Replacements in a minibinder against an ATP-cone domain

The starting design was a 63-residue minibinder that laid two helices against an ATP-cone domain-containing protein from Candidatus Saccharibacteria bacterium.

Starting binder: MLSESERERLEIEEALEEMRRLLRAEDELRARSDDPEAQRRMEEIVDRFARELLRLVFRIVWD

Target: MNEPHVLKRKTGQPEKFDALKLHSSIVAACLAVRAHDGEAHITAERVCRHVLDWLTTKSEVTSADIRRIAATHLSNYHSEAGYMYEHHSLMV

Predicted starting complex, target first:
């Protein structure tokens, strides 16, 4: 098993990390701040690489940990997208 | 025969495509209209729906 398990806060059940879902969520955040589609895809690839590199030292993480790390890296490319990614509940 | 994971990925893809449609519509209005009020209202509409779609994607991915 080369992928860490992700602990969901609500259930506490481990799940396999899904890099494709992470990538798509970053694309969505970039599109929401009107990044061009090609740039959104490239940014998502770069952020995912950073998250995957960080994960290589982990056997188990929470979804909140992954979201925080992804938001941190995304902020370096698009500050508003990173903010929305980390604070999505504030958009209610 | 779709697994839950495959269904979730399809829902995310649909949300992304809808976001792209909204952004294309905004760009088309901006290109053909000289009316700043119409452009501003379109921007507000797109912002609202894009944020709703983003929340949907986040619910699928993180919740």
């Amino acid at each position: 098993m080369n992928e860490p398990h992700v602990l969901k806060r609500k259930t506490g059940q481990p799940e396999k990390f899904d890099a494709l879902k992470l990538h798509s969520s970053i694309v969505a955040a970039c599109l929401a701040v009107r990044a061009h589609d090609g740039e959104a895809h490239i940014t998502a690839e770069r952020v995912c690489r950073h998250v995957l590199d960080w994960l290589t030292t982990k056997s188990e993480v929470t979804s909140a940990d992954i979201r925080r790390i992804a938001a941190t890296h995304l902020s370096n490319y698009h500050s508003e997208a990173g903010y929305m990614y980390e604070h999505h509940s504030l958009m209610v | 025969m779709l697994s839950e994971s495959e269904r979730e990925r399809l829902e995310i893809e649909e949300a992304l495509e809808e976001m792209r449609r909204l952004l294309r519509a905004e760009d088309e209005l901006r290109a053909r209209s000289d009316d700043p009020e119409a452009q501003r209202r379109m921007e507000e509409i797109v912002d609202r729906f894009a944020r709703e779609l983003l929340r949907l994607v986040f619910r699928i991915v993180w919740d």

Binder helix 1 ran past target K21, A28, L31 and D37, and helix 2 returned from target R34 across S25 toward R67 and Y85. All structures and binding outcomes here came from computation, not measurement. Replacements name binder residues, and each step was compared with the reference, the best design up to then.

Step 1. R20I/V46Q replaced a helix 1 arginine salt-bridged to target D37 and a helix 2 valine grazing target R34. The variant was predicted to bind far less avidly than the reference. I20 lay against target L31 and D37, while Q46 still only grazed R34. Losing the charge pair may have mattered, though neither replacement was tested alone.

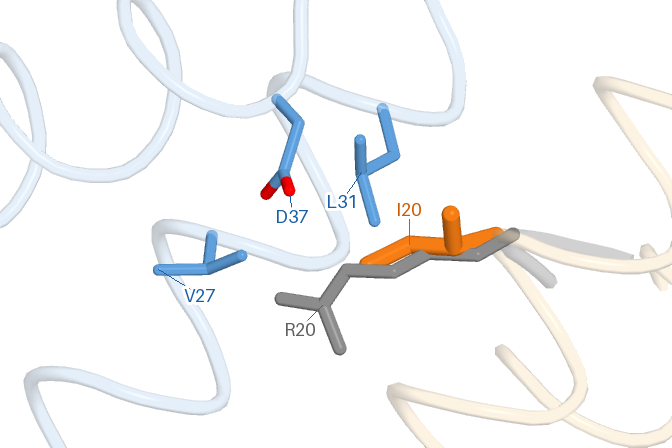
R20I, with the old side chain gray, the new one orange, and target V27, L31 and D37 blue. The close-ups each come from a single predicted structure, whose polar contacts are dashed; the discussion ignores those that don't recur across predictions.

Step 2. E43D/R55L/V61L changed helix 2 residues touching target R34, M91, and K21 and S25, respectively. These replacements were expected to lower affinity. D43 formed a salt bridge with target R34, but L55 lost the hydrogen bond to the target M91 backbone, and L61 left target S25. Leucine possibly fitted there less well than the shorter valine.

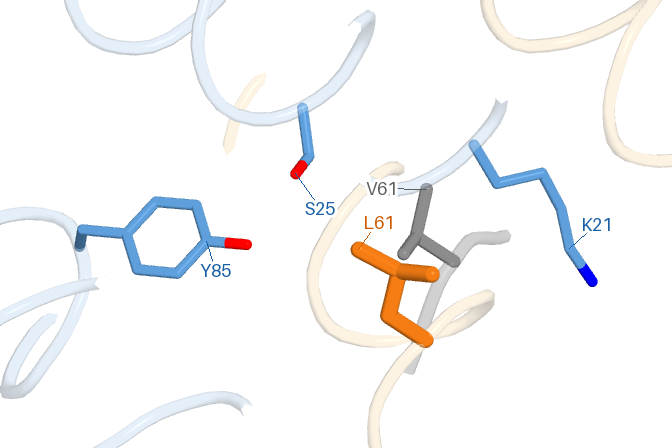
V61L with target K21, S25 and Y85.

Step 3. R51P/W62F altered helix 2, where R51 rested on target M84 and W62 on target L22, S63, I66, R67 and Y85. Predicted affinity went up, and this became the reference. P51 had no stable contact, while F62 kept target S63, R67 and Y85 and added a backbone hydrogen bond to S63. The smaller ring may have seated better, or proline may have shifted the helix.

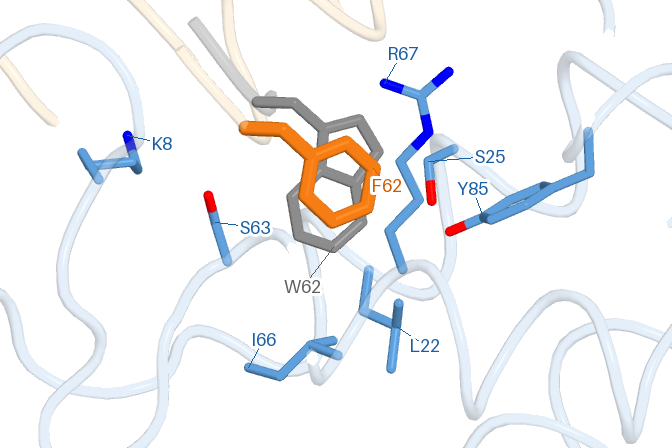
W62F among target K8, L22, S25, S63, I66, R67 and Y85.

Step 4. S5F/L23F enlarged two helix 1 residues, S5 skimming target D18 and K21, and L23 contacting target L31 and R34. With both made, modelled binding went down. F5 met target D18, and F23 added target A32. The contacts did not clearly explain the decline.

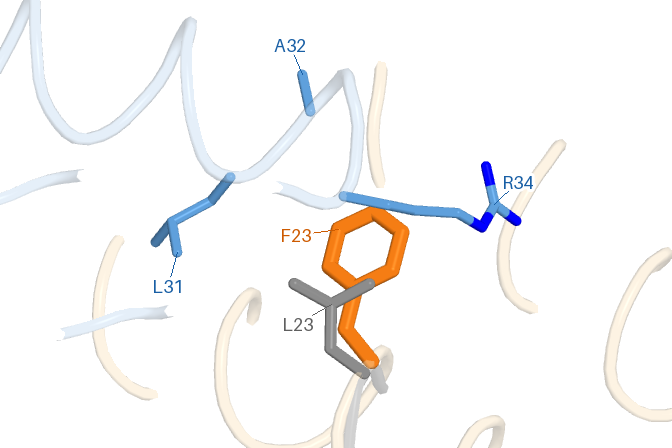
L23F with target L31, A32 and R34.

Step 5. L16H/L23M/V61W replaced L16, on target S24 and A28, L23, on target L31 and R34, and V61, on target K21 and S25. This binder was expected to bind much less avidly. M23 kept its partners, but H16 traded packing for a hydrogen bond to the target S24 backbone, and W61 retained only target K21. Polarity at 16 and bulk at 61 probably suited this closely packed surface poorly.

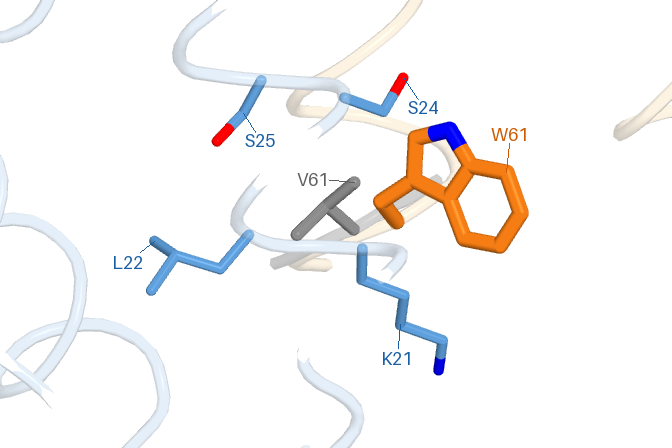
V61W beside target K21, L22, S24 and S25.

Step 6. E8D/I12Q/F58E changed two helix 1 residues on target K21 and a helix 2 ring on target S25, R67, Y85 and H88. Affinity was expected to remain about the same, and the reference stood. D8 preserved the salt bridge to target K21, Q12 hydrogen-bonded to that lysine's backbone, and E58 paired with target R67. The new polar contacts may have offset lost ring packing.

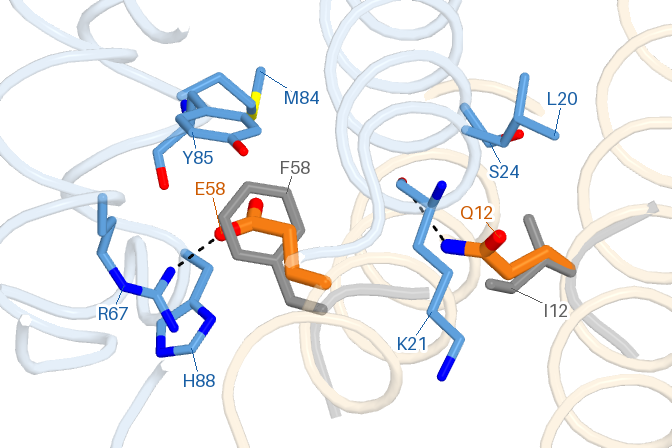
F58E and I12Q with target L20, K21, S24, R67, M84, Y85 and H88.

Step 7. A50F/V57S altered helix 2, where A50 brushed target A32 and V57 covered target S25 and A28. Predicted affinity fell. F50 settled against target A32, but S57 scarcely reached target A28. Serine likely left that small nonpolar patch poorly covered, although the added ring could also have contributed.

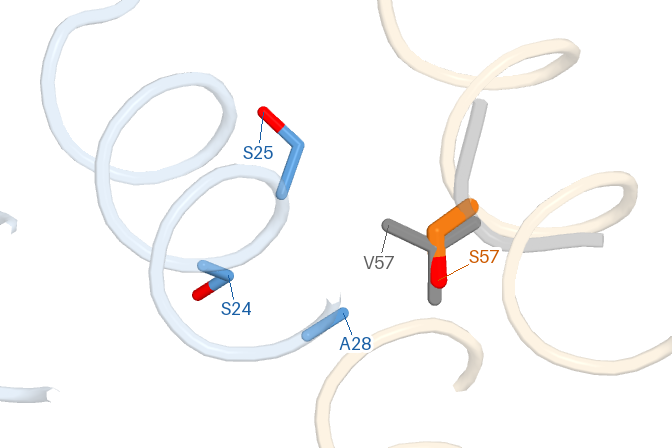
V57S with target S24, S25 and A28.

Step 8. V46T/R55M replaced helix 2 residues resting on target R34 and H88, respectively. With these made, computed binding stayed roughly put, and the reference was kept. T46 only brushed target R34, and M55 moved to target V92. Neither original contact appeared essential.

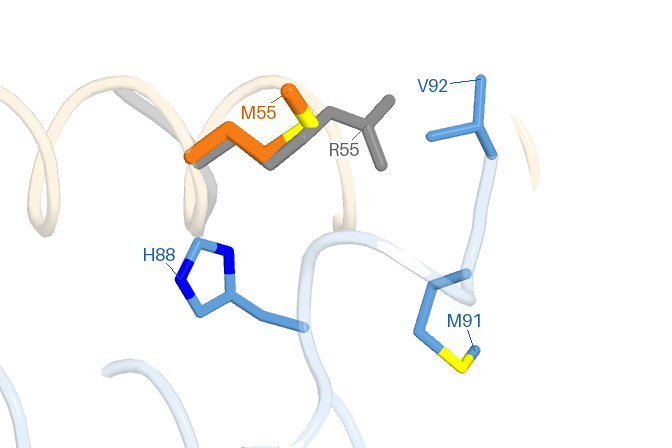
R55M near target H88, M91 and V92.

Step 9. V57N/F58Q put amides in place of V57, on target S25 and A28, and F58, on target S25, R67, Y85 and H88. The variant was predicted to bind less avidly. N57 kept both partners, whereas Q58 held only target H88. Burying asparagine without a new hydrogen bond was plausibly costly, and glutamine offered no charge pair to offset the missing ring.

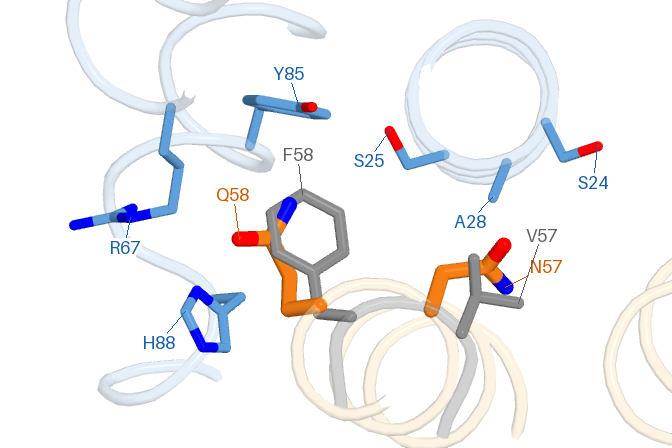
F58Q and V57N with target S24, S25, A28, R67, Y85 and H88.

Step 10. V46Y/L54N/V57R changed V46, on target R34, L54, on target A28, A29, M84 and H88, and V57, on target S25 and A28. The replacements were expected to lower affinity sharply. The binder could not be placed reliably, so its contacts were unknown. Polar and charged groups probably disrupted the hydrophobic face of helix 2.

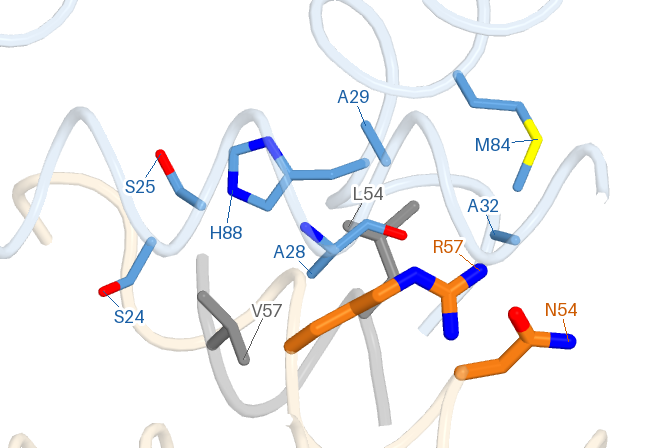
V57R and L54N with target S24, S25, A28, A29, A32, M84 and H88.

Step 11. V46E/V61E introduced acids where V46 met target R34 and V61 met target K21 and S25. Predicted affinity dropped steeply. Neither glutamate formed a salt bridge with its basic neighbor. Binder D47 also lost its bridge to target R34, and binder L54 left target A29 and M84, suggesting that the charges unsettled helix 2.

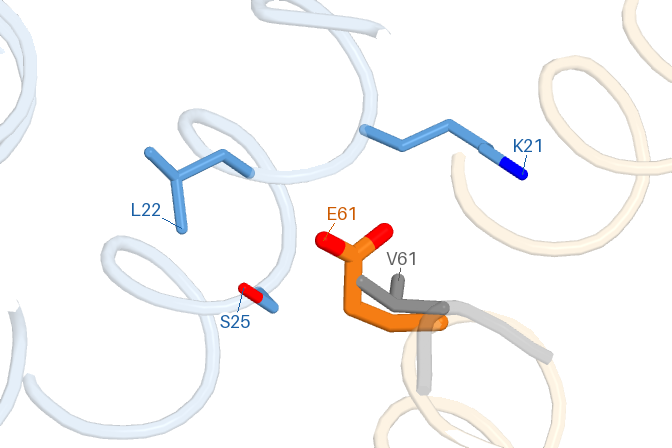
V61E beside target K21, L22 and S25.

Step 12. M19Y/V57L/F62E replaced M19 in helix 1, on target A28, L31 and A32, along with V57, on target S25 and A28, and F62, on target S63, R67 and Y85. With all three made, modelled binding fell heavily. No dependable arrangement of the complex emerged. Crowding over the target alanines and loss of the ring at 62 were both plausible causes.

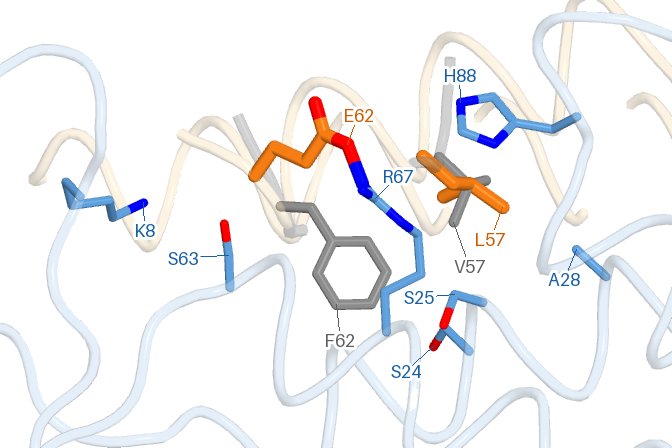
F62E and V57L with target K8, S24, S25, A28, S63, R67 and H88.

Step 13. D47W/L54F enlarged D47, salt-bridged to target R34, and L54, seated on target A28, A29, M84 and H88. This binder was expected to bind less avidly. W47 leaned on target R34 without a charge pair, and F54 added target Y85. The lost bridge or crowding at 54 may have outweighed the extra packing.

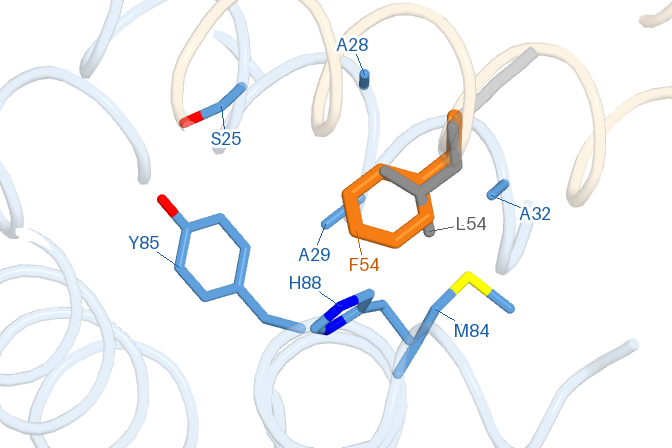
L54F among target S25, A28, A29, A32, M84, Y85 and H88.

Step 14. L29V/D63N changed a helix 1 leucine lacking stable target contact and the terminal aspartate, paired with target R9. The replacements were expected to leave affinity largely intact and were not carried forward. V29 stayed clear of the target, and N63 made a backbone hydrogen bond to target K8. The terminal salt bridge seemed dispensable.

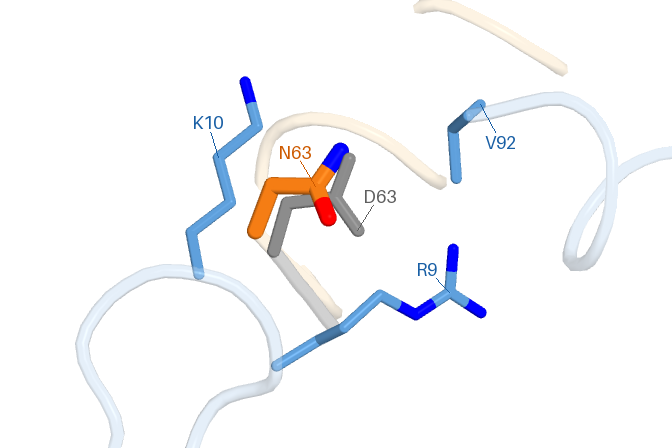
D63N with target R9, K10 and V92.

Step 15. R9Q/F58M/D63N replaced binder R9, paired with target D18, F58, on target S25, R67, Y85 and H88, and D63, paired with target R9. Predicted affinity rose, and this became the reference. Q9 lay against target L20 and hydrogen-bonded to target S24, while binder S5 gained hydrogen bonds to target K21. M58 kept target R67, Y85 and H88, and N63 grazed target K8. Better seating of the start of helix 1 was a plausible cause, though no replacement was isolated.

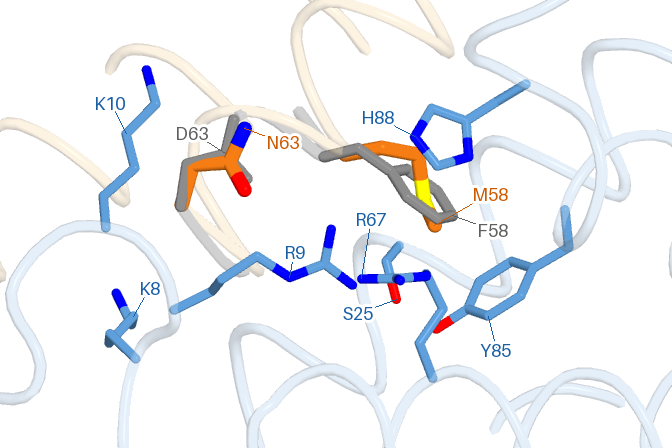
F58M and D63N with target K8, R9, K10, S25, R67, Y85 and H88.

Step 16. S3T/E43M/M58F changed S3, a loop residue without stable target contact, E43, joined to target R34 by a backbone hydrogen bond, and M58, on target R67, Y85 and H88. With these made, computed binding held about level, and the reference stood. T3 remained free, M43 brushed target R34, and F58 spread over target S25, Y85, H88, S89 and V92. This suggested that methionine at 58 had not driven the previous gain.

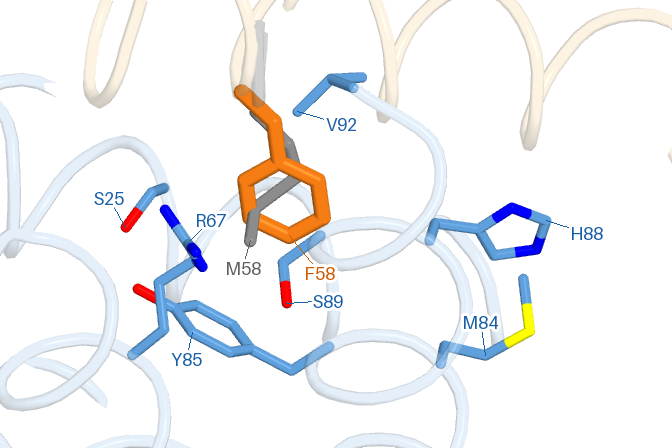
M58F among target S25, R67, M84, Y85, H88, S89 and V92.

The best design came from step 15 and carried R9Q/R51P/F58M/W62F/D63N. It was predicted to bind better than the start, with a confidently modelled interface.

Final binder: MLSESEREQLEIEEALEEMRRLLRAEDELRARSDDPEAQRRMEEIVDRFAPELLRLVMRIVFN

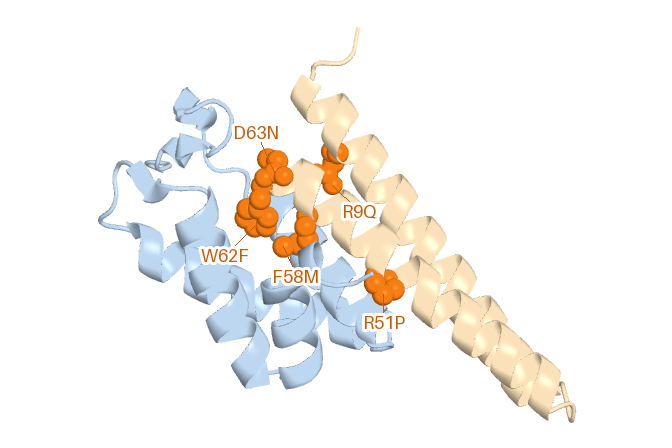
The final complex, with the target pale blue, the binder pale orange and side chains differing from the start as orange spheres.

Because replacements came in groups, preferences at single positions remained inferences. The predictions favored moderately sized hydrophobic side chains at binder L16, M19, L23, L54, V57 and V61, covering the target helix from K21 to A32, with phenylalanine at binder 62 against target S63, R67 and Y85. Around this core, they favored binder R20 paired with target D37, binder D47 paired with target R34, and a neutral hydrogen-bonding residue at binder 9 facing target S24. Binder 58 accepted methionine or phenylalanine, 51 accepted proline, and 63 needed no charge. The predictions argued against polar or bulkier residues at binder 54, 57 and 61, against glutamine, glutamate or tyrosine at 46, and against adding aromatic rings at 19, 23 or 47.